# A minibinder interface with an actinomycete cyclic nucleotide-binding protein

The starting design is a 92-residue minibinder modelled against a cyclic nucleotide-binding protein from Actinomycetes. Every structure and binding outcome here is computed, and none is measured.

Target sequence: MPGGDKRKLTSTLTGYATFADCSKDDVAALVDAGGPFTLPAGWPLVQEGIPADACFVLTEGTALVFHQREQIAELGPGDLIGEMALLGGGQRRATVTSSSRVAGLRVEYDALRTLLSQRSALADAFRAVYDAHSD

Starting design: QRYANKMVFIIRKGGKKESLQLGYMSESQFSEDQKEVFNAIDDFFQQAIKEGKLEEYLSNINKAAKDLKEFLSKKLPDFDIEVKAITYDLNQ

Folding the sequences together gives this model.
């Protein structure tokens, strides 16, 4: 089992469309900056109006996006959560709650900001997701 | 008014004490006791989703923590589990 959760996450994330323009080294650096997570169903990964300190990349399960208590989207493997507060610098617009058991990568904002300042392909990938969710 | 996006579980069984702070560990890193508690938490919220109670719990974390503690006490009687919700005061 050497290579553990981080090697598996790197291989998995490299295959996602979100990171299609990133090198494997970029994705490995992202994984090294964070850690694997598992959460139960019904867990709020992000809540409207509450400060957040991390982004998540889903690799298993589903999450629901609510705006003012209305479900507006569903997220699954390959999707980012928490990028709006990271890149927008503003208030959260939505609550994101797991609708099943979920797993993936969690990266704290401090580490993520440092990493994105060093790796432009990752920065572009996160911005593309932010732009897609903003519009 | 208070909102939270985290709960911390203090797990006591047989004189051993552990904590489970969801979002900071993967299931591959859980002890056997942590995995039992995690699975029970997952069961609780899956049932809440089926019953249409999830939005109620998201808007009232203290009720969620209270109901979850009652559920865990019944489901895992060999455990003494403390459920703490981390809350924020949005008026500050």
């Amino acid at each position: 089992m050497p290579g553990g959760d981080k090697r598996k996450l790197t291989s998995t994330l490299t295959g996602y469309a979100t990171f299609a323009d990133c090198s494997k080294d970029d994705v490995a650096a992202l994984v090294d900056a964070g850690g694997p997570f598992t959460l139960p169903a019904g867990w709020p990964l992000v809540q409207e109006g509450i400060p957040a300190d991390a982004c998540f990349v889903l690799t298993e399960g589903t999450a629901l996006v609510f705006h003012q208590r209305e479900q507006i989207a569903e997220l699954g493997p390959g999707d980012l959560i928490g990028e709006m507060a990271l890149l927008g610098g503003g208030q959260r617009r939505a609550t994101v709650t797991s609708s099943s058991r979920v797993a993936g990568l969690r990266v704290e904002y401090d580490a993520l900001r440092t990493l994105l300042s060093q790796r432009s392909a990752l920065a572009d990938a996160f911005r593309a997701v932010y732009d897609a969710h903003s519009d | 008014q208070r909102y939270a996006n985290k709960m911390v579980f203090i797990i006591r069984k047989g004189g051993k004490k552990e904590s489970l702070q969801l979002g900071y560990m993967s299931e591959s890193q859980f002890s056997e006791d942590q995995k039992e508690v995690f699975n029970a938490i997952d069961d609780f919220f899956q049932q809440a989703i089926k019953e249409g109670k999830l939005e109620e719990y998201l808007s009232n974390i203290n009720k969620a923590a209270k109901d979850l503690k009652e559920f865990l006490s019944k489901k895992l009687p060999d455990f003494d589990i403390e459920v703490k919700a981390i809350t924020y005061d949005l008026n500050q």

A binder loop runs alongside a target strand, with Met25 hydrogen-bonded, backbone to backbone, to target Thr38. The binder's first helix sets Phe38, Ile41 and Asp42 around target Pro40, while Met7, Leu22 and Phe45 meet target Trp43. Its second helix reaches target Gly42, Pro44 and Arg69. Each step changes the best binder so far, called the parent, and is compared with it.

## The first helix and the strand-side loop

Phe38Arg greatly reduces predicted binding. The original ring lies against target Thr38, Leu39, Pro40 and Arg101, whereas the variant cannot be placed reliably. Lost nonpolar packing and repulsion from target Arg101 are plausible causes.

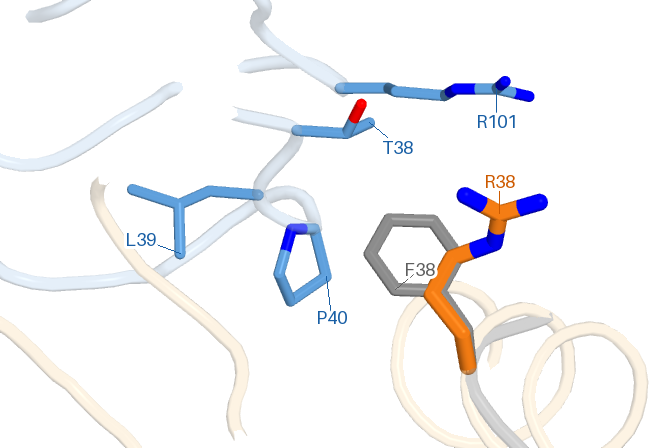
Phe38Arg laid onto the parent's pose, with the old side chain gray, the new one orange, and target Thr38, Leu39, Pro40 and Arg101 blue. Here and below, any dashes link polar atoms that lie close in one sampled model; the text counts only contacts that most of the models share.

With Met25Val, predicted binding is essentially unchanged. The bond to target Thr38 survives, as suits an interaction between backbones, and binder Gln46 gains contact with target Ala41.

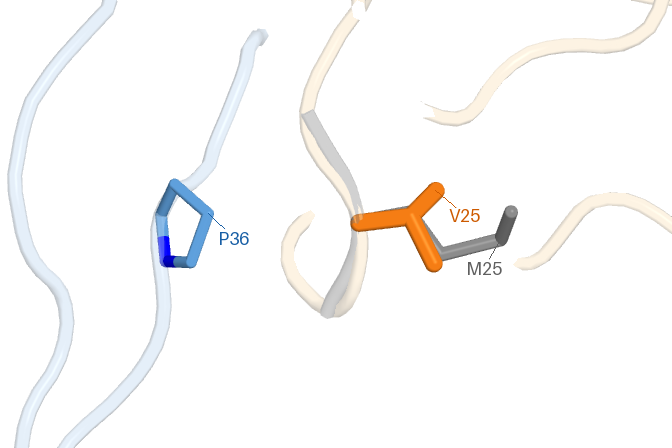
Met25Val beside target Pro36.

Gly23Ser/Met25Ile sharply reduces predicted binding. Serine, like glycine, only grazes the target, but isoleucine loses the backbone bond to target Thr38. The salt bridge from binder Lys6 to target Asp53 also disappears, as does packing on target Phe37 and Ile50. Either change could have displaced the loop.

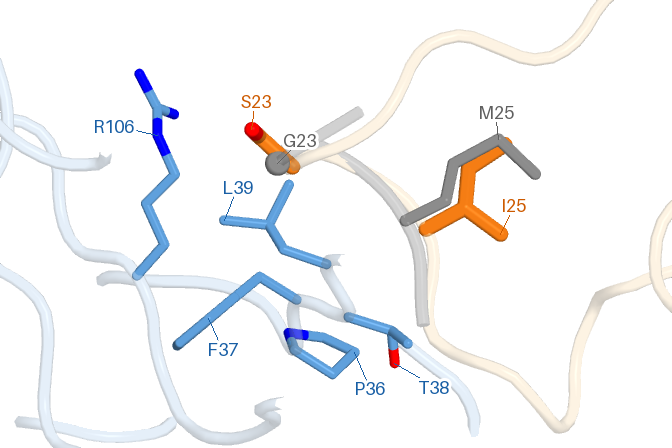
Gly23Ser/Met25Ile near target Pro36, Phe37, Thr38, Leu39 and Arg106.

## The two helices

For Asp42Met/Glu55Lys, predicted binding is greatly reduced. Methionine touches target Pro40 and Arg101 but loses aspartate's hydrogen bond to the backbone of target Ala41. Lysine gives up the salt bridge to target Arg69, and binder Phe38 and Ile41 lose some packing. The two effects cannot be separated.

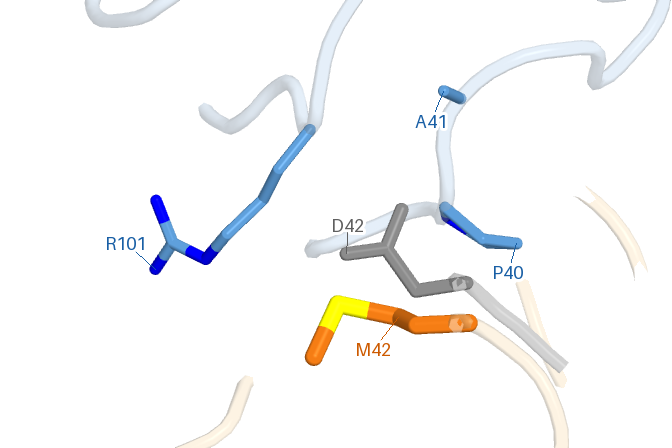
Asp42Met with target Pro40, Ala41 and Arg101.

Glu55Phe improves predicted binding and becomes the parent. The ring forfeits the salt bridge but still lies against target Arg69 and now reaches target Phe66. Aromatic packing apparently outweighs the charge pair here.

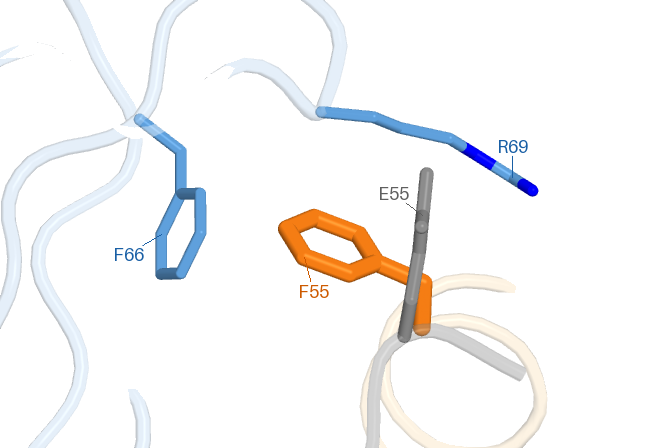
Glu55Phe with target Phe66 and Arg69.

Gln29Glu/Asp42Ser brings a large reduction in predicted binding. Glutamate loses a marginal contact with target Pro36, serine retains aspartate's interactions with target Pro40 and Ala41, and binder Leu54 shifts from target Gly42 to Phe66. These modest differences do not explain the loss.

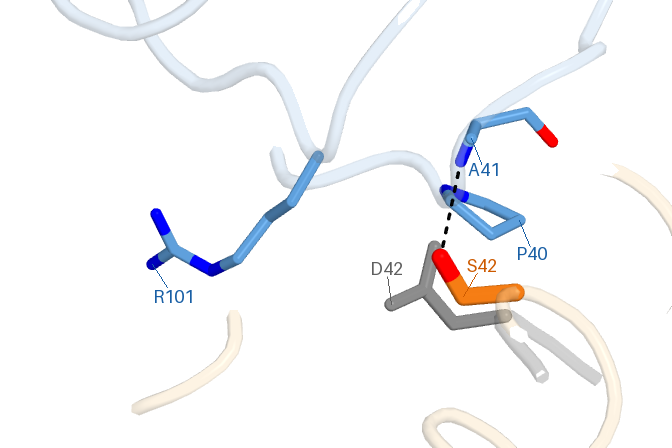
Asp42Ser with target Pro40, Ala41 and Arg101.

Under Leu54Phe/Phe55Tyr, predicted binding is reduced. Phe54 adds contacts with target Phe66 and Thr97, while Tyr55 hydrogen-bonds to target Arg69 but leaves Phe66. The neighbouring binder rings may compete for the same surface.

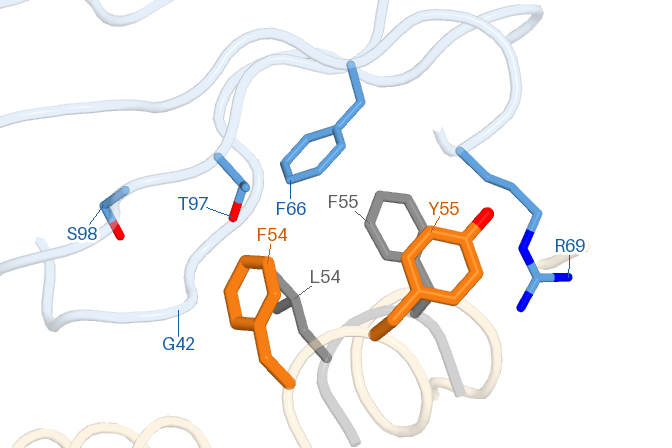
Leu54Phe/Phe55Tyr among target Gly42, Phe66, Arg69 and Thr97.

Ser59Glu leaves predicted binding about the same. Glutamate forms a salt bridge with target Arg69, which serine only brushes. Such pairs often yield little at a surface, where water already stabilizes both charges.

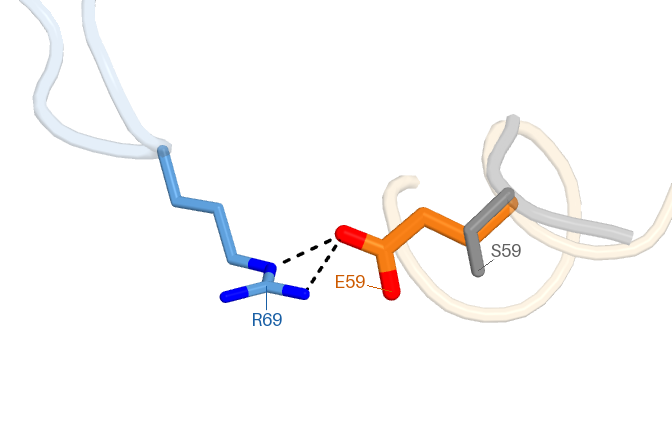
Ser59Glu beside target Arg69.

After Tyr24Phe/Ser59Glu, predicted binding is effectively unchanged. That salt bridge recurs, and phenylalanine rests on target Arg106 as tyrosine does, suggesting that the hydroxyl is dispensable in this parent.

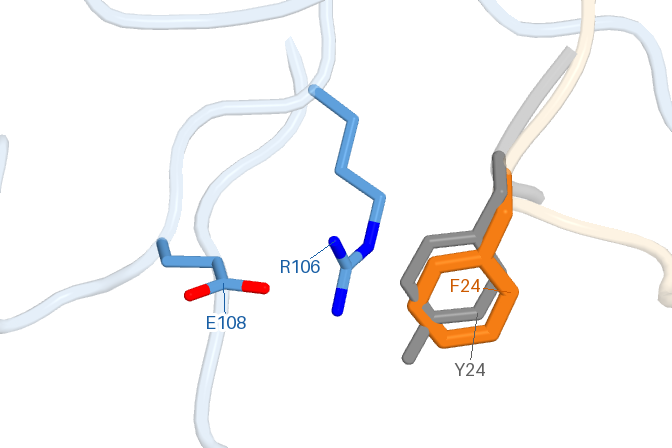
Tyr24Phe with target Arg106 and Glu108.

Phe38Met/Phe45Thr reduces predicted binding. Methionine keeps the ring's partners, and threonine still touches target Trp43 while adding a hydrogen bond to the backbone of target Ala41. At target Thr38, a backbone bond from binder Gly23 appears and one from binder Glu27 disappears. The two rings may fill these surfaces better than their replacements.

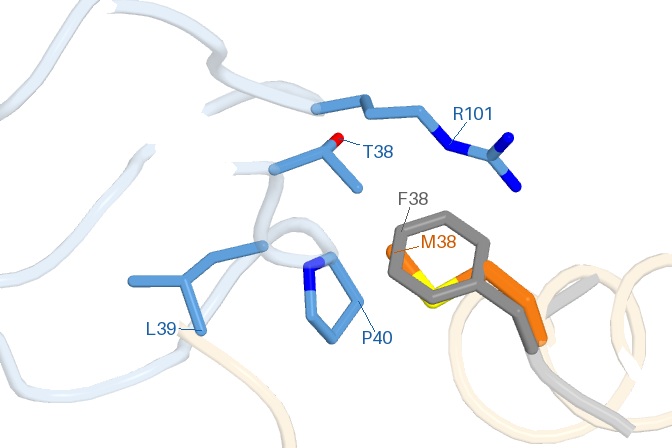
Phe38Met among target Thr38, Leu39, Pro40 and Arg101.

## The loops and the first strand

With Glu27Ala, predicted binding holds roughly steady. Alanine loses the salt bridge to target Arg101 but preserves the packing and backbone hydrogen bond at target Thr38, so the charge seems to contribute little.

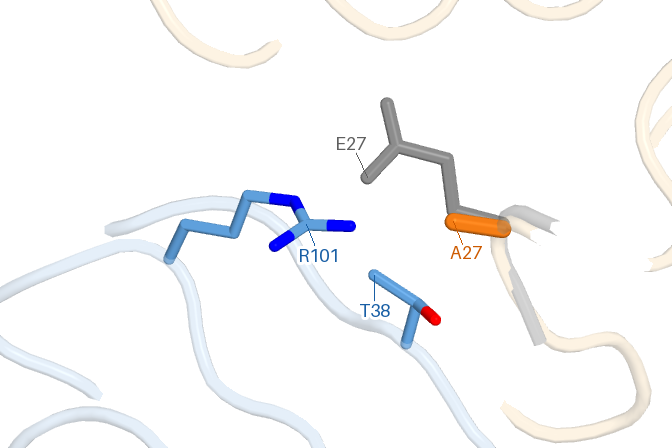
Glu27Ala with target Thr38 and Arg101.

Leu22Pro/Ser26Ala improves predicted binding, and both changes join Phe55 in the parent. Proline keeps leucine's contact with target Trp43 but leaves target Pro40, while alanine retains serine's contacts with target Pro36 and Phe37. Binder Gly23 gains a backbone bond to target Thr38. Proline may stiffen the loop in a suitable shape, and alanine may better suit its nonpolar neighbours, but neither is tested alone.

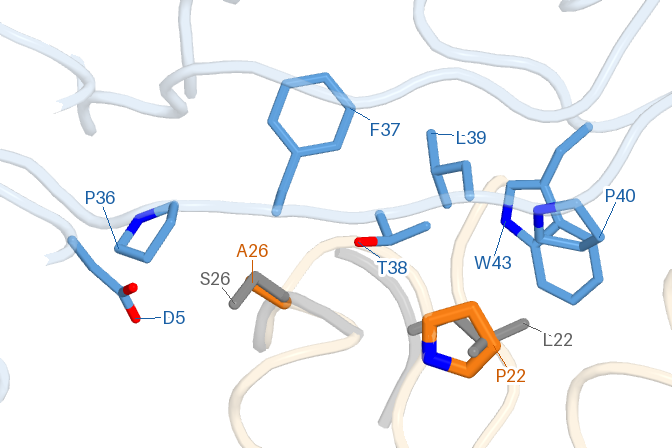
Leu22Pro/Ser26Ala with target Pro36, Phe37, Thr38, Pro40 and Trp43.

Glu27Tyr/Phe55Gln leaves predicted binding largely unchanged. Tyrosine replaces glutamate's interactions with packing on target Arg101, and glutamine still spans target Phe66 and Arg69. Position 55 may therefore not require a ring, although the changes could offset each other.

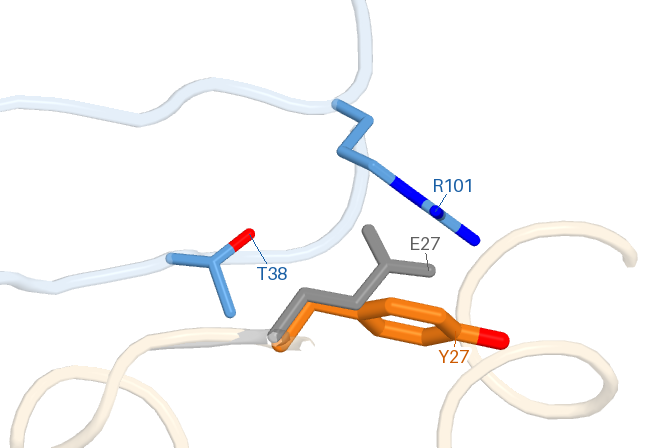
Glu27Tyr with target Thr38 and Arg101.

For Phe9His, predicted binding is reduced. Phenylalanine lies against target Trp43, whereas the more polar histidine finds no stable partner. Binder Met7 also leaves that tryptophan and Lys6 loses its bridge to target Asp53, suggesting that Phe9 helps seat the strand.

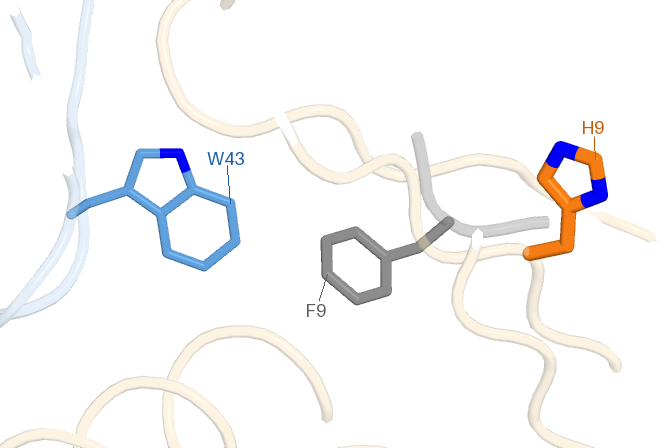
Phe9His beside target Trp43.

Asn5His makes little difference to predicted binding. The contact moves from target Pro44 to target Ile50, apparently an even exchange.

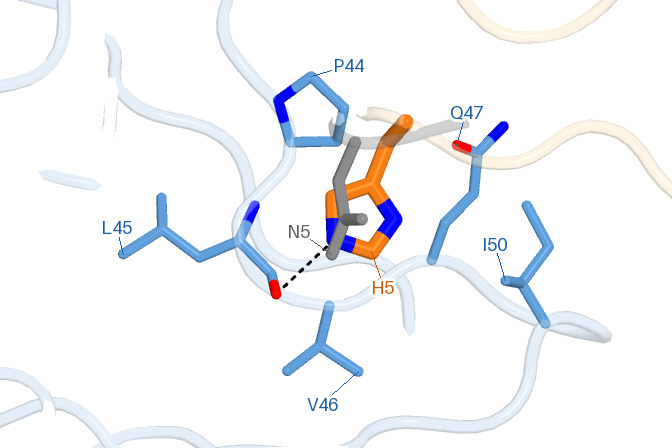
Asn5His near target Pro44, Gln47 and Ile50.

## Helix contacts around the target's arginines

With Phe38Arg/Leu54Ile, predicted binding is greatly reduced. Isoleucine keeps the contact with target Gly42, but arginine abandons target Thr38, Leu39 and Pro40 and sits beside the like-charged Arg101. Its effect alone in the first step makes arginine the likely cause.

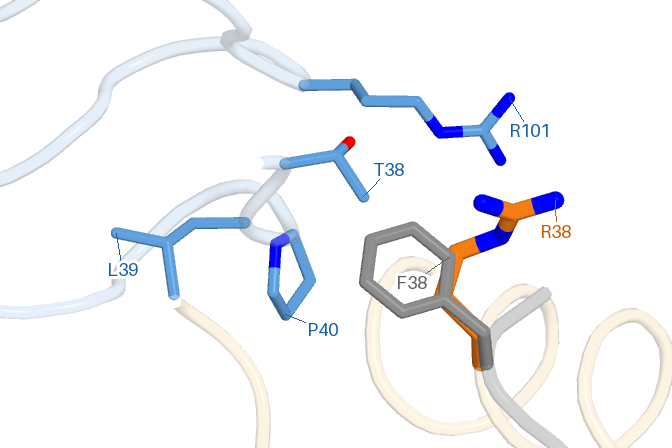
Phe38Arg among target Thr38, Leu39, Pro40 and Arg101.

Glu27Asp/Phe38Met reduces predicted binding. Aspartate preserves the salt bridge to target Arg101, and Met38 adds a backbone hydrogen bond to it, but both lose their packing against target Thr38. Poorer coverage of that strand may contribute.

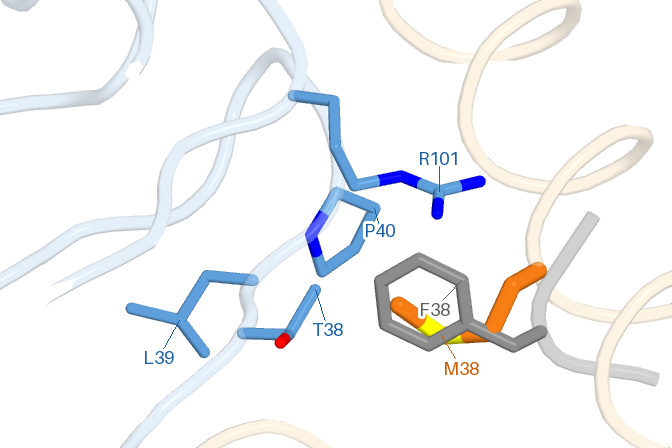
Phe38Met with target Thr38, Leu39, Pro40 and Arg101.

After Phe55Trp, predicted binding is about the same. The larger ring keeps target Phe66 and Arg69 and extends to Thr95, with no evident benefit from the extra surface.

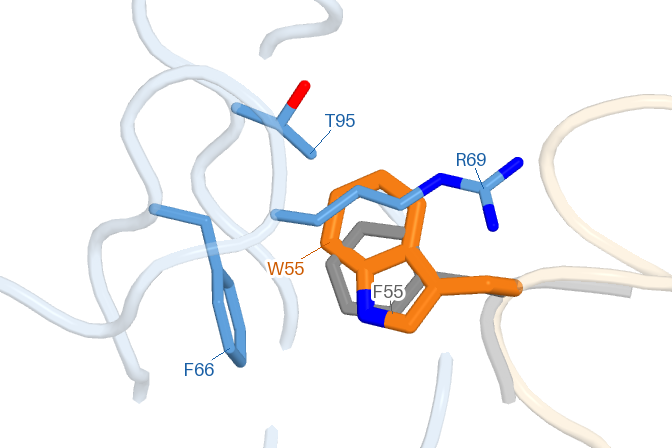
Phe55Trp with target Phe66, Arg69 and Thr95.

Glu27Asp/Leu58Val gives reduced predicted binding. Aspartate retains glutamate's contacts. Valine keeps the backbone hydrogen bond to target Gln47 but leans on that residue instead of target Pro44. Leucine's longer reach may matter, though aspartate occurs in both this and another reduced variant and cannot be excluded.

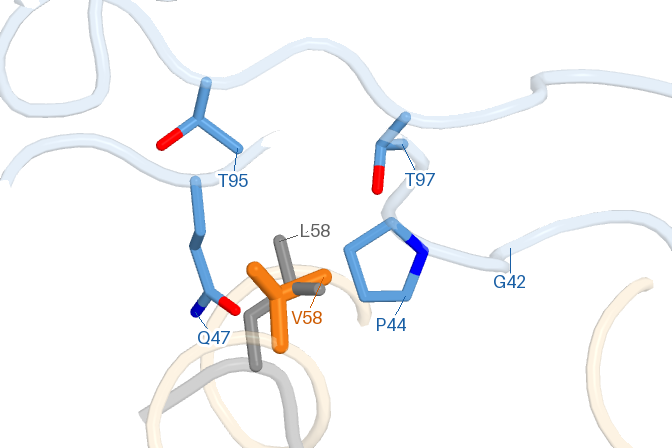
Leu58Val near target Pro44, Gln47, Thr95 and Thr97.

## The whole interface

The best design carries Leu22Pro/Ser26Ala/Glu55Phe. Its predicted binding is greatly improved over the start, and its interface is modelled with confidence.

Final design: QRYANKMVFIIRKGGKKESLQPGYMAESQFSEDQKEVFNAIDDFFQQAIKEGKLFEYLSNINKAAKDLKEFLSKKLPDFDIEVKAITYDLNQ

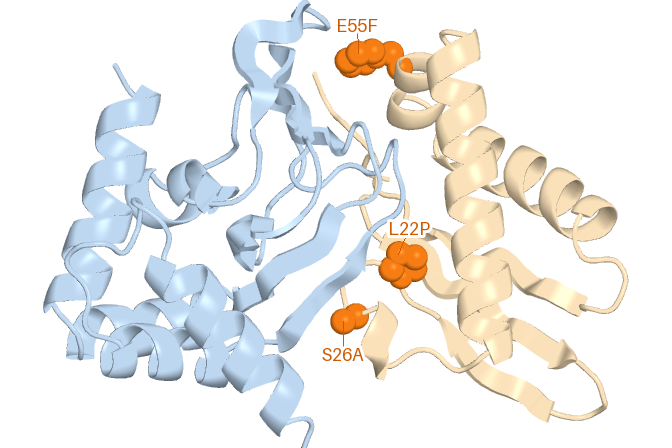
The final complex, with the target pale blue, the binder pale orange and the side chains that differ from the start as orange spheres.

The predictions favor a binder that covers the target's nonpolar surface: Phe38 against target Leu39 and Pro40, Phe9 and probably Phe45 against target Trp43, and probably Leu58 against target Pro44. At binder position 55 they favor a side chain spanning target Phe66 and Arg69, for which phenylalanine suffices. The preferred loop combines Pro22 and Ala26 with backbone bonds from Gly23 and residue 25 to target Thr38.

The same predictions argue against arginine at binder position 38 and histidine at 9. Replacing Gly23 or Asp42, or enlarging Leu54, also looks risky, although that evidence comes only from paired changes. Salt bridges to target Arg69 and Arg101 add little to predicted binding, which appears to depend more on well-fitted packing and backbone pairing.